User: The target is an HTH hxlR-type domain-containing protein from Alphaproteobacteria.

Target sequence: MQRKNFDEMTCPIARTLDRVGEWWSILILRDAFFGRTRFDEFQKSTGIAPNILTRRLKSLVEAGLLEKRPYQQRPVRYEYLLTEMGRNTQPLLIALSDFGNRYFADRGVTMQVRDIATGDVATPVYIDEKTGKTIDPETFSIRSVRQH

Starting minibinder: NELVDMLREGKEEVGETGDLDALDGFIDLFNEVMKENPSVGEKYKDEIAEVGRLRKRIDETDDDDEIRELSRQIFEIMIYVAEALN

Predicted complex (target, then binder):
Amino acid sequence: MQRKNFDEMTCPIARTLDRVGEWWSILILRDAFFGRTRFDEFQKSTGIAPNILTRRLKSLVEAGLLEKRPYQQRPVRYEYLLTEMGRNTQPLLIALSDFGNRYFADRGVTMQVRDIATGDVATPVYIDEKTGKTIDPETFSIRSVRQH
Amino acid sequence: NELVDMLREGKEEVGETGDLDALDGFIDLFNEVMKENPSVGEKYKDEIAEVGRLRKRIDETDDDDEIRELSRQIFEIMIYVAEALN
């Protein structure tokens, strides 16, 4: 079957999924937000098989979401750090966490968004920055934009 | 077999990079599978012990080429043992 083609489509969701849509990729980014930087830390946290973890870390570096950097030279050992683009995946993680907590929490809530200063639990929403309006399906729609 | 395929992939990647954190991940997977398959683990106990000796040898050198070569040798042994899991 020809891959005909997400890469040539203009859908921004599909382009995002090409970078983070593989199993484990989002969970590796979650772990990076929790301060994990090393292969063994990701592996212990997630239980990912080492061949899969190797490929996912390589793909995340190639996508520009992580930076691979030596932290020891002899023998060489590496860490994986969030880039600026990688840090900007945080709203995606928050949306997934909020959705999971709303609909799939029969085994408990294990992750929350909290205010750093107060410790209070936050409830995330999307706001149109220009107008201050909450973005919801009754008042906003997703539309294709014609090119050319 | 699935373990053999995983170890061959690891050999190619770690053999080029010398990434010891990745190497240790593959060794841990291999050892876990051997614990789950004790007849193979006992039959190849000398080979499994050699993986440990070569891994310790890596800690005794700071030569990147030697580390990559020792890593490749470790994978060759693990693959040889893993082929017995059929």
């Amino acid at each position: 079957m020809q891959r005909k083609n997400f890469d040539e489509m203009t859908c921004p969701i599909a382009r995002t999924l090409d970078r983070v849509g593989e199993w484990w990729s989002i969970l590796i980014l979650r772990d990076a937000f929790f301060g994990r930087t090393r292969f063994d830390e990701f592996q212990k946290s997630t239980g990912i098989a080492p061949n899969i973890l190797t490929r996912r870390l390589k793909s995340l570096v190639e996508a520009g979401l992580l930076e691979k950097r030596p932290y020891q030279q002899r023998p060489v050992r590496y860490e994986y750090l969030l880039t600026e683009m990688g840090r900007n995946t945080q709203p995606l993680l928050i949306a997934l966490s909020d959705f999971g907590n709303r609909y799939f929490a029969d085994r408990g809530v294990t992750m929350q968004v909290r205010d750093i200063a107060t410790g209070d639990v936050a409830t995330p929403v999307y706001i149109d920055e220009k107008t201050g309006k909450t973005i919801d399906p009754e008042t906003f729609s997703i539309r294709s934009v014609r090119q050319h | 077999n699935e373990l053999v395929d995983m170890l061959r992939e690891g050999k190619e990647e770690v053999g080029e990079t010398g990434d010891l954190d990745a190497l240790d991940g593959f060794i841990d997977l291999f050892n876990e599978v051997m614990k789950e398959n004790p007849s193979v683990g006992e039959k190849y106990k000398d080979e499994i012990a050699e993986v440990g000796r070569l891994r310790k040898r890596i800690d005794e050198t700071d030569d990147d080429d030697e580390i990559r070569e020792l890593s490749r040798q470790i994978f060759e042994i693990m693959i040889y043992v893993a082929e017995a899991l059929n």

Advisor: Every structure and binding outcome here is predicted by computation, not measured.

User: The binder's Met6, in helix 1, rests against target Asn51. Does changing methionine 6 to leucine loosen the binder's hold?

Advisor: Yes, the predicted hold is reduced, so the starting design remains the baseline. No reliable bound pose emerges. Branched leucine may fit this spot less well than flexible methionine.

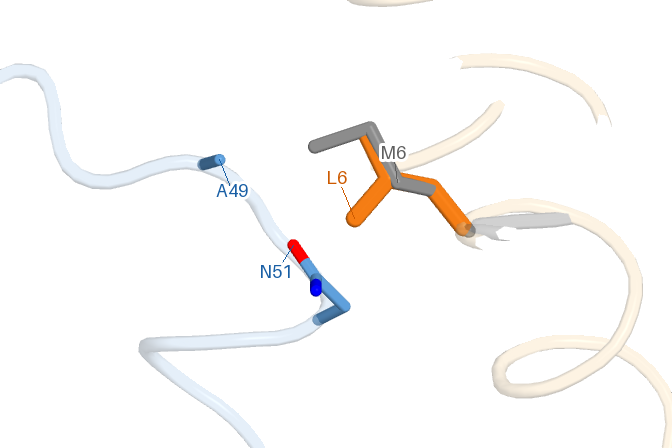
Methionine 6 to leucine near target Ala49 and Asn51, with the old side chain gray, the new one orange and target residues blue. Here and below, any dashes link polar atoms that lie close in one sampled model; the discussion ignores those that don't recur across predictions.

User: Binder Phe26, in helix 2, lies against target Pro50 and Asn51, while loop residue Asp62 meets target Arg74. True or false: phenylalanine 26 to methionine with aspartate 62 to glutamine weakens binding.

Advisor: True, predicted binding is weaker, and the baseline stays. The binder cannot be placed with confidence. Losing either the flat ring against proline or the negative charge near arginine could be responsible.

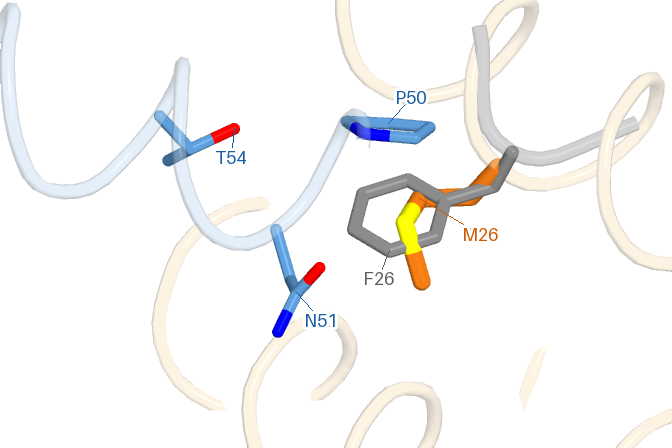
Phenylalanine 26 to methionine, with target Pro50, Asn51 and Thr54.

User: Does the binder do better with methionine 6 to arginine, at the contact with target Asn51?

Advisor: No, it is predicted to do worse, and Met6 stays. The pose is uncertain. Arginine is long and flexible too, but its charged tip may be unwelcome here.

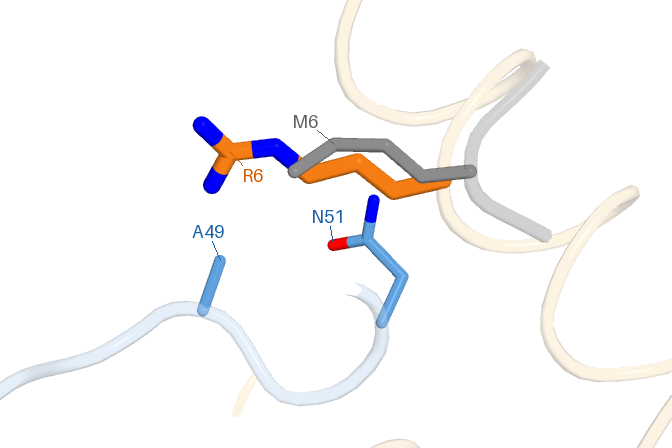
Methionine 6 to arginine, with target Ala49 and Asn51.

User: The binder's loop residue Asp19 forms a salt bridge with target Lys68. Determine whether binding rises after aspartate 19 to asparagine, plus phenylalanine 26 to leucine beside target Pro50 and Asn51.

Advisor: No, computed binding falls, and neither is kept. There is no dependable pose to inspect. Asparagine gives up the bridging charge and leucine the aromatic face, and either might matter.

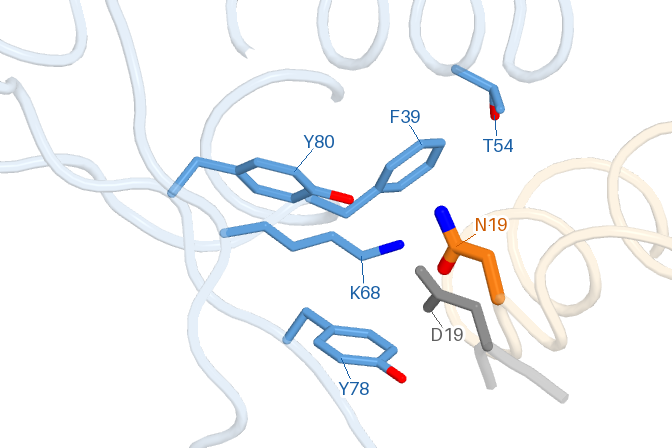
Aspartate 19 to asparagine, with target Lys68, Tyr78 and Tyr80.

User: Binder Gly25, in helix 2, only grazes target Phe39, Gln43 and Pro50. Does glycine 25 to serine, with the neighboring phenylalanine 26 to tyrosine, reduce the hold?

Advisor: Yes, the modelled hold is reduced, so the baseline stands. The binder's placement is unclear. Both substitutions add a hydroxyl, which could be costly to bury near target Pro50.

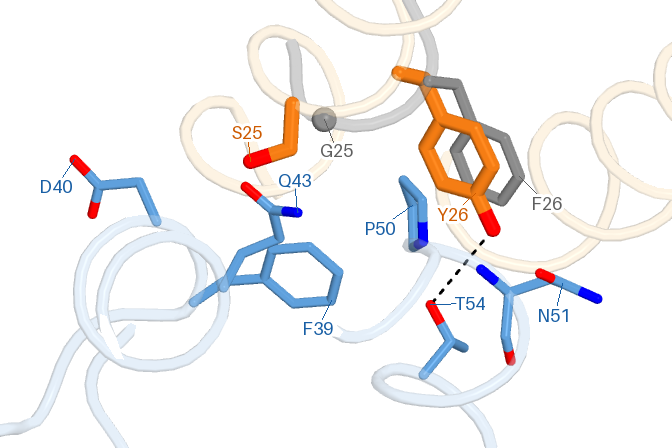
Glycine 25 to serine and phenylalanine 26 to tyrosine, with target Phe39, Gln43, Pro50 and Asn51.

User: Binder Ala22, in helix 2, contacts target Phe39, and Ile67, in helix 4, brushes target Pro75. True or false: alanine 22 to tryptophan with isoleucine 67 to leucine weakens binding.

Advisor: False, predicted binding barely shifts, and the pair is not adopted. Trp22 lies against target Phe39, Thr54 and Lys58 and hydrogen bonds to Tyr80, while Leu67 settles on target Pro75. However, binder Glu13, Asp19 and Asp62 lose their respective contacts with target Thr54, Lys68 and Arg74, so gains and losses may cancel.

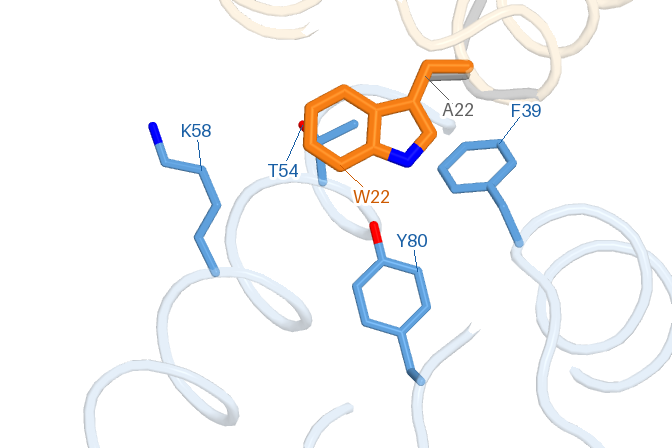
Alanine 22 to tryptophan, with target Phe39, Thr54, Lys58 and Tyr80.

User: Binder Leu20, in helix 2, leans on target Pro75, while Gly25 hardly reaches target Phe39, Gln43 and Pro50. Is binding better with leucine 20 to serine and glycine 25 to tryptophan?

Advisor: No, it is predicted to be far worse, and both are dropped. No convincing pose forms. Tryptophan may overfill the gap, serine may forfeit a hydrophobic contact, or both.

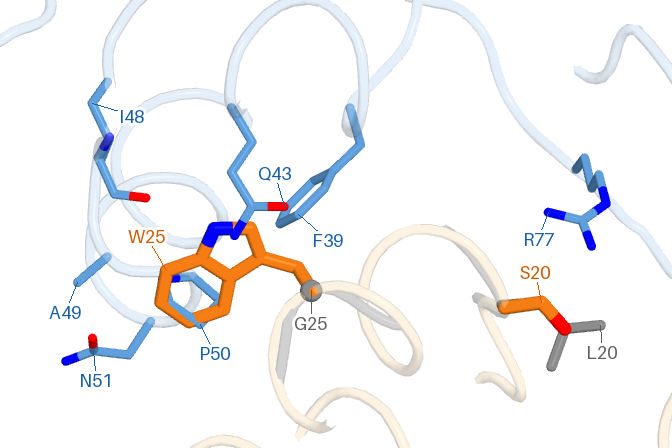
Leucine 20 to serine and glycine 25 to tryptophan, laid onto the baseline pose, with target Phe39, Gln43, Pro50 and Arg77.

User: Determine whether binding rises after glycine 25 to valine alone, at that same glancing contact.

Advisor: Yes, predicted binding rises, and this becomes the baseline. Val25 nestles among target Phe39, Asp40, Gln43 and Pro50. Binder Leu20 also gains contact with target Arg77, and binder Asp21 hydrogen bonds to target Tyr71, though the Asp19 bridge to target Lys68 is lost. A compact hydrophobic side chain probably fills space that glycine leaves empty.

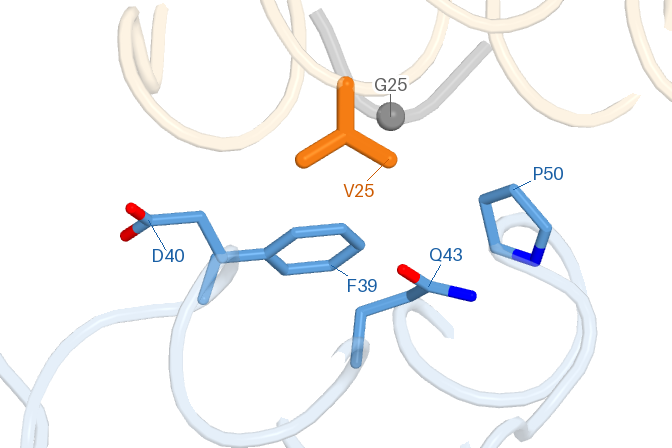
Glycine 25 to valine, with target Phe39, Asp40, Gln43 and Pro50.

User: Binder Glu16, in helix 1, forms a salt bridge with target Lys58, and Phe26 covers target Pro50 and Asn51. Does glutamate 16 to arginine with phenylalanine 26 to asparagine loosen the hold?

Advisor: Yes, the predicted hold is greatly reduced, and neither is kept. The pose is unreliable. Arginine could repel the lysine, while asparagine offers little of the ring's nonpolar surface.

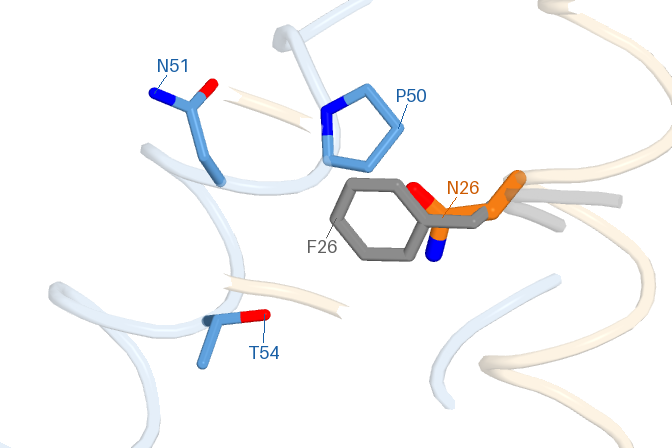
Phenylalanine 26 to asparagine, with target Pro50, Asn51 and Thr54.

User: Binder Asp62 now both touches target Arg74 and pairs with its charge. True or false: aspartate 62 to glutamate, with phenylalanine 26 to serine at target Pro50 and Asn51, weakens binding.

Advisor: True, modelled binding is much weaker, leaving the baseline unchanged. No trustworthy pose appears. Since glutamate preserves the charge, the missing ring is the likelier cause, though this round does not separate them.

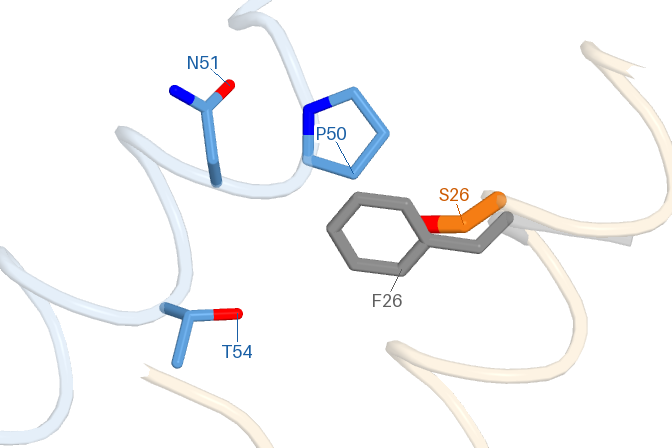
Phenylalanine 26 to serine, with target Pro50, Asn51 and Thr54.

User: The binder's loop residue Gly18 skims target Tyr78, and Leu29, in helix 2, now just brushes target Pro50. Is binding better with glycine 18 to leucine and leucine 29 to valine?

Advisor: Yes, it is predicted to be far better, and both enter the baseline. Each new residue still only grazes the same partner, so the contacts do not explain the gain. Replacing glycine might stiffen the loop, or valine might adjust how the helix sits, but neither can be credited alone.

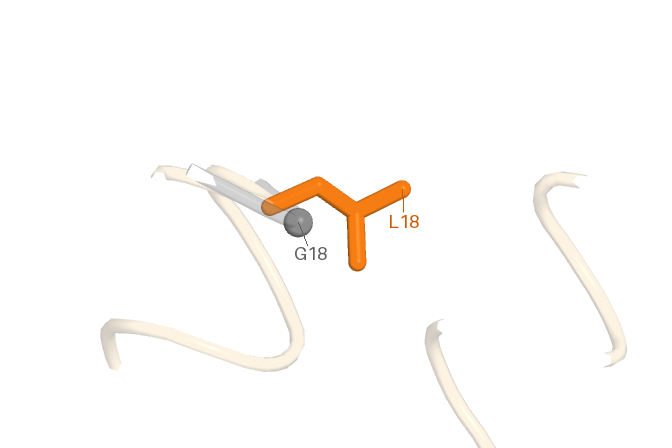
Glycine 18 to leucine, with no target residue close enough to draw.

User: Binder Met6 and Phe26 now both press on target Pro50 and Asn51. Determine whether binding rises after methionine 6 to leucine and phenylalanine 26 to tyrosine.

Advisor: No, computed binding falls sharply, and both are discarded. Leu6 keeps both contacts, while Tyr26 rests on target Pro50 and hydrogen bonds to the Asn51 backbone. Contacts appear with target Thr54 and Arg38, but binder Glu13 and Glu16 lose their salt bridges to target Lys58. The binder may shift at the expense of those charge pairs.

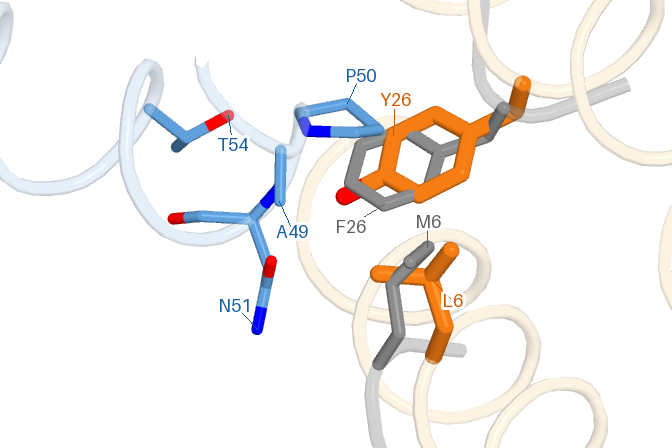
Methionine 6 to leucine and phenylalanine 26 to tyrosine, with target Pro50, Asn51 and Thr54.

User: Binder Val25 contacts target Phe39, Asp40, Gln43 and Pro50. Does valine 25 to serine, with the adjacent phenylalanine 26 to tyrosine, reduce the hold?

Advisor: Yes, the expected hold is much reduced, so the baseline stays. Ser25 reaches only target Phe39 and Gln43, and Tyr26 again bonds to the target's Asn51 backbone. Binder Asp19 picks up target Tyr78, but both bridges to target Lys58 disappear, as does a backbone hydrogen bond from binder Thr17 to target Lys68. Losing those bridges twice suggests that tyrosine disturbs the fit.

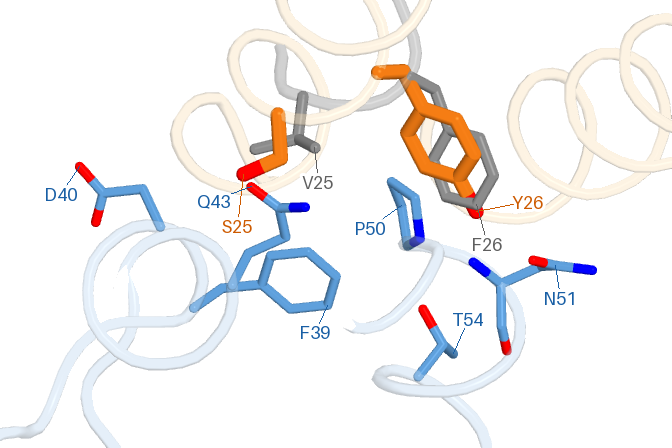
Valine 25 to serine and phenylalanine 26 to tyrosine, with target Phe39, Gln43, Pro50 and Asn51.

User: Binder Thr17, in helix 1, makes that backbone bond to target Lys68, and Asp19 now touches and hydrogen bonds to target Tyr80. True or false: threonine 17 to glutamine with aspartate 19 to valine weakens binding.

Advisor: False, predicted binding is about the same, and the baseline is retained. Gln17 keeps the backbone bond and reaches target Lys58, while Val19 only skims target Phe39, Lys68 and Tyr80. Binder Leu18 and Ile58 gain contacts with target Val76 and Pro75, respectively, perhaps offsetting the lost hydrogen bond.

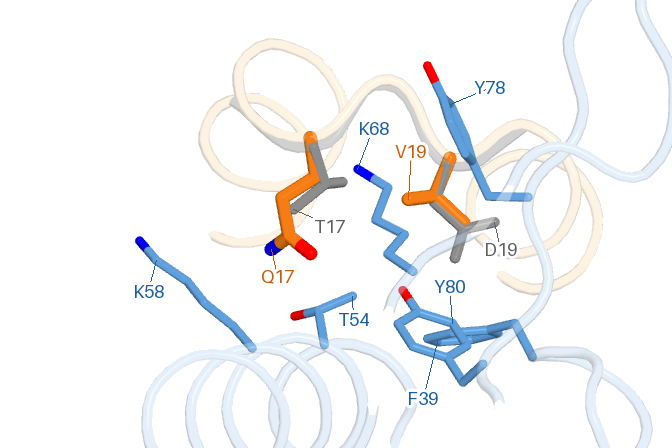
Threonine 17 to glutamine and aspartate 19 to valine, with target Lys58, Lys68 and Tyr80.

User: Is binding better with valine 25 to histidine and phenylalanine 26 to serine, replacing two binder residues that share target Pro50?

Advisor: No, the prediction is far worse, and neither carries forward. The bound arrangement is uncertain. Histidine may be too bulky or polar for valine's niche, while serine removes the neighboring ring.

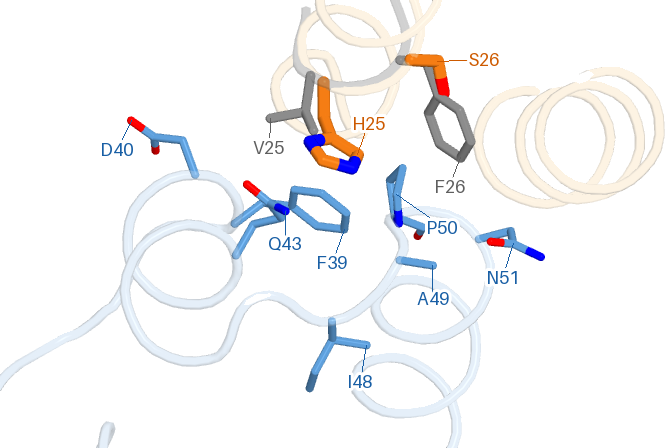
Valine 25 to histidine and phenylalanine 26 to serine, laid onto the baseline pose, with target Phe39, Gln43, Pro50 and Asn51.

User: Binder Asp28, in helix 2, and Asp64, in helix 4, have no consistent target contact. Determine whether binding rises after aspartate 28 to lysine and aspartate 64 to leucine.

Advisor: Yes, modelled binding rises, and both join the baseline. Lys28 still has no steady partner, and Leu64 merely brushes target Val76, so direct contacts explain little. Trimming this acidic binder's negative charge might help stabilize its fold.

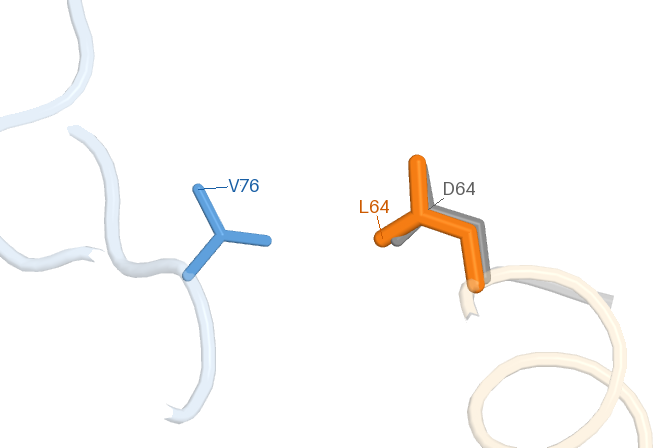
Aspartate 64 to leucine, with target Val76.

User: Does methionine 6 to asparagine, where the binder meets target Pro50 and Asn51, loosen the hold?

Advisor: Yes, the predicted hold is reduced, and Met6 remains. Asn6 touches and hydrogen bonds to target Asn51 but no longer lies against Pro50. With leucine and arginine also faring worse, the site seems to prefer a long, unbranched, nonpolar side chain.

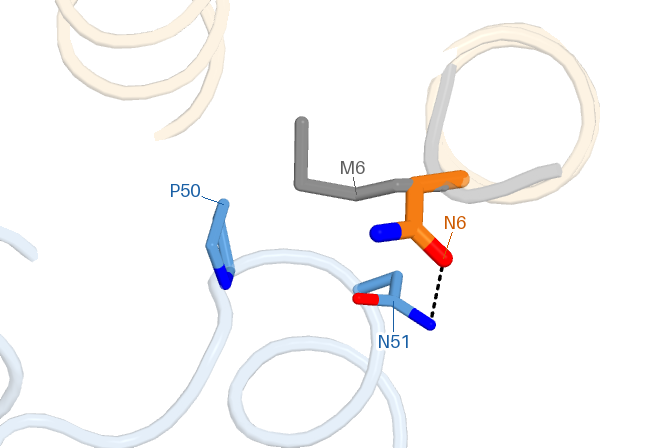
Methionine 6 to asparagine, with target Pro50 and Asn51.

User: True or false: valine 25 to glycine, amid target Phe39, Asp40, Gln43 and Pro50, weakens binding.

Advisor: True, computed binding is much weaker, so Val25 stays. Gly25 makes a backbone hydrogen bond to target Gln43, but the side-chain packing vanishes, and binder Asp19 stops resting against target Tyr80. This lone reversal supports the idea that filling the niche matters.

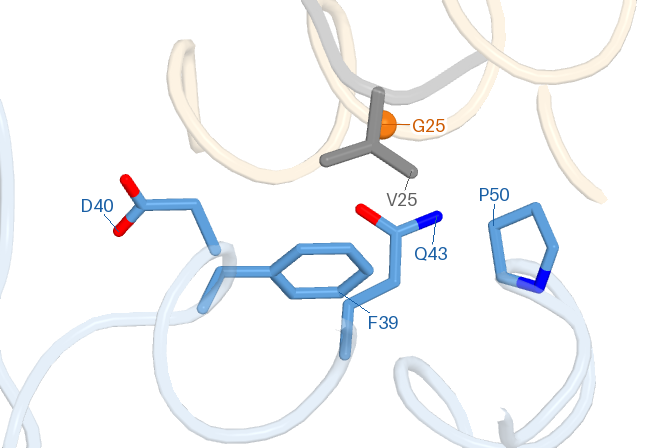
Valine 25 to glycine, with target Phe39, Asp40, Gln43 and Pro50.

User: In helix 1, binder Glu9 hydrogen bonds to target Asn51 and forms a salt bridge with Arg55, while Glu16 pairs with target Lys58. Is binding better with glutamate 9 to tyrosine and glutamate 16 to glycine?

Advisor: No, it is predicted to be worse, and the baseline stands. Tyr9 lies along target Asn51, Thr54 and Arg55, Gly16 scarcely reaches target Lys68, and binder Asp19 moves its packing from target Tyr80 to Tyr78. The new contacts probably cannot replace the salt bridges, and glycine may also loosen the helix.

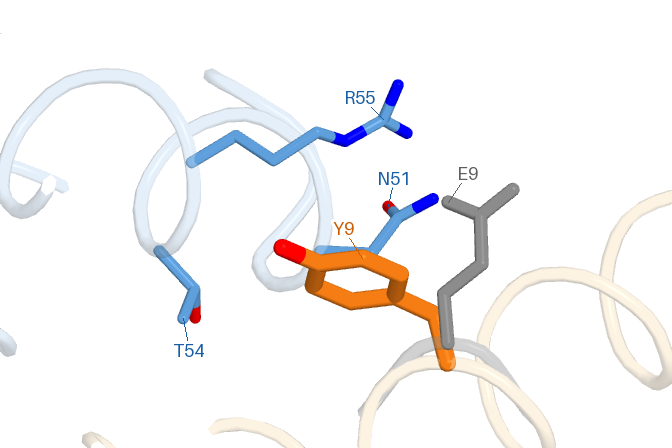
Glutamate 9 to tyrosine, with target Asn51, Thr54 and Arg55.

User: Which design is best overall, and what does this target want?

Advisor: The baseline from round 16 is best, with far better predicted binding than the start and a confidently modelled interface. It carries glycine 18 to leucine, glycine 25 to valine, aspartate 28 to lysine, leucine 29 to valine and aspartate 64 to leucine.

Final sequence: NELVDMLREGKEEVGETLDLDALDVFIKVFNEVMKENPSVGEKYKDEIAEVGRLRKRIDETDDLDEIRELSRQIFEIMIYVAEALN

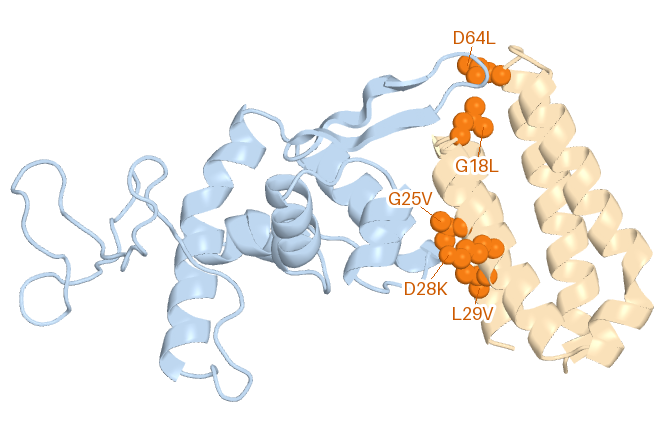
The final complex, with the target pale blue, the binder pale orange and side chains that differ from the start as orange spheres.

The predictions favor a nonpolar cluster around target Phe39, Pro50 and Asn51: flexible methionine at binder position 6, compact valine at 25 and phenylalanine at 26, flanked by Ala22 and Val29. Single substitutions support the choices at 6 and 25. Every replacement of Phe26 fares worse, but always alongside another change.

Around that cluster, the favored design offers acidic side chains to the target's basic ones: Glu9 to Arg55, Glu13 and Glu16 to Lys58, Asp21 and Asp24 to Arg77, and Asp62 to Arg74. Binder Leu20 and Ile58 add hydrophobic cover for target Pro75. The predictions also favor Leu18 with Val29 and Lys28 with Leu64, as pairs whose benefit the contacts leave unexplained.

They argue against emptying position 25 or putting polar or branched residues at 6. Less certainly, they disfavor bulky or polar residues at 25, removing or hydroxylating the ring at 26, and trading away the salt bridges of helix 1, even for a new hydrogen bond.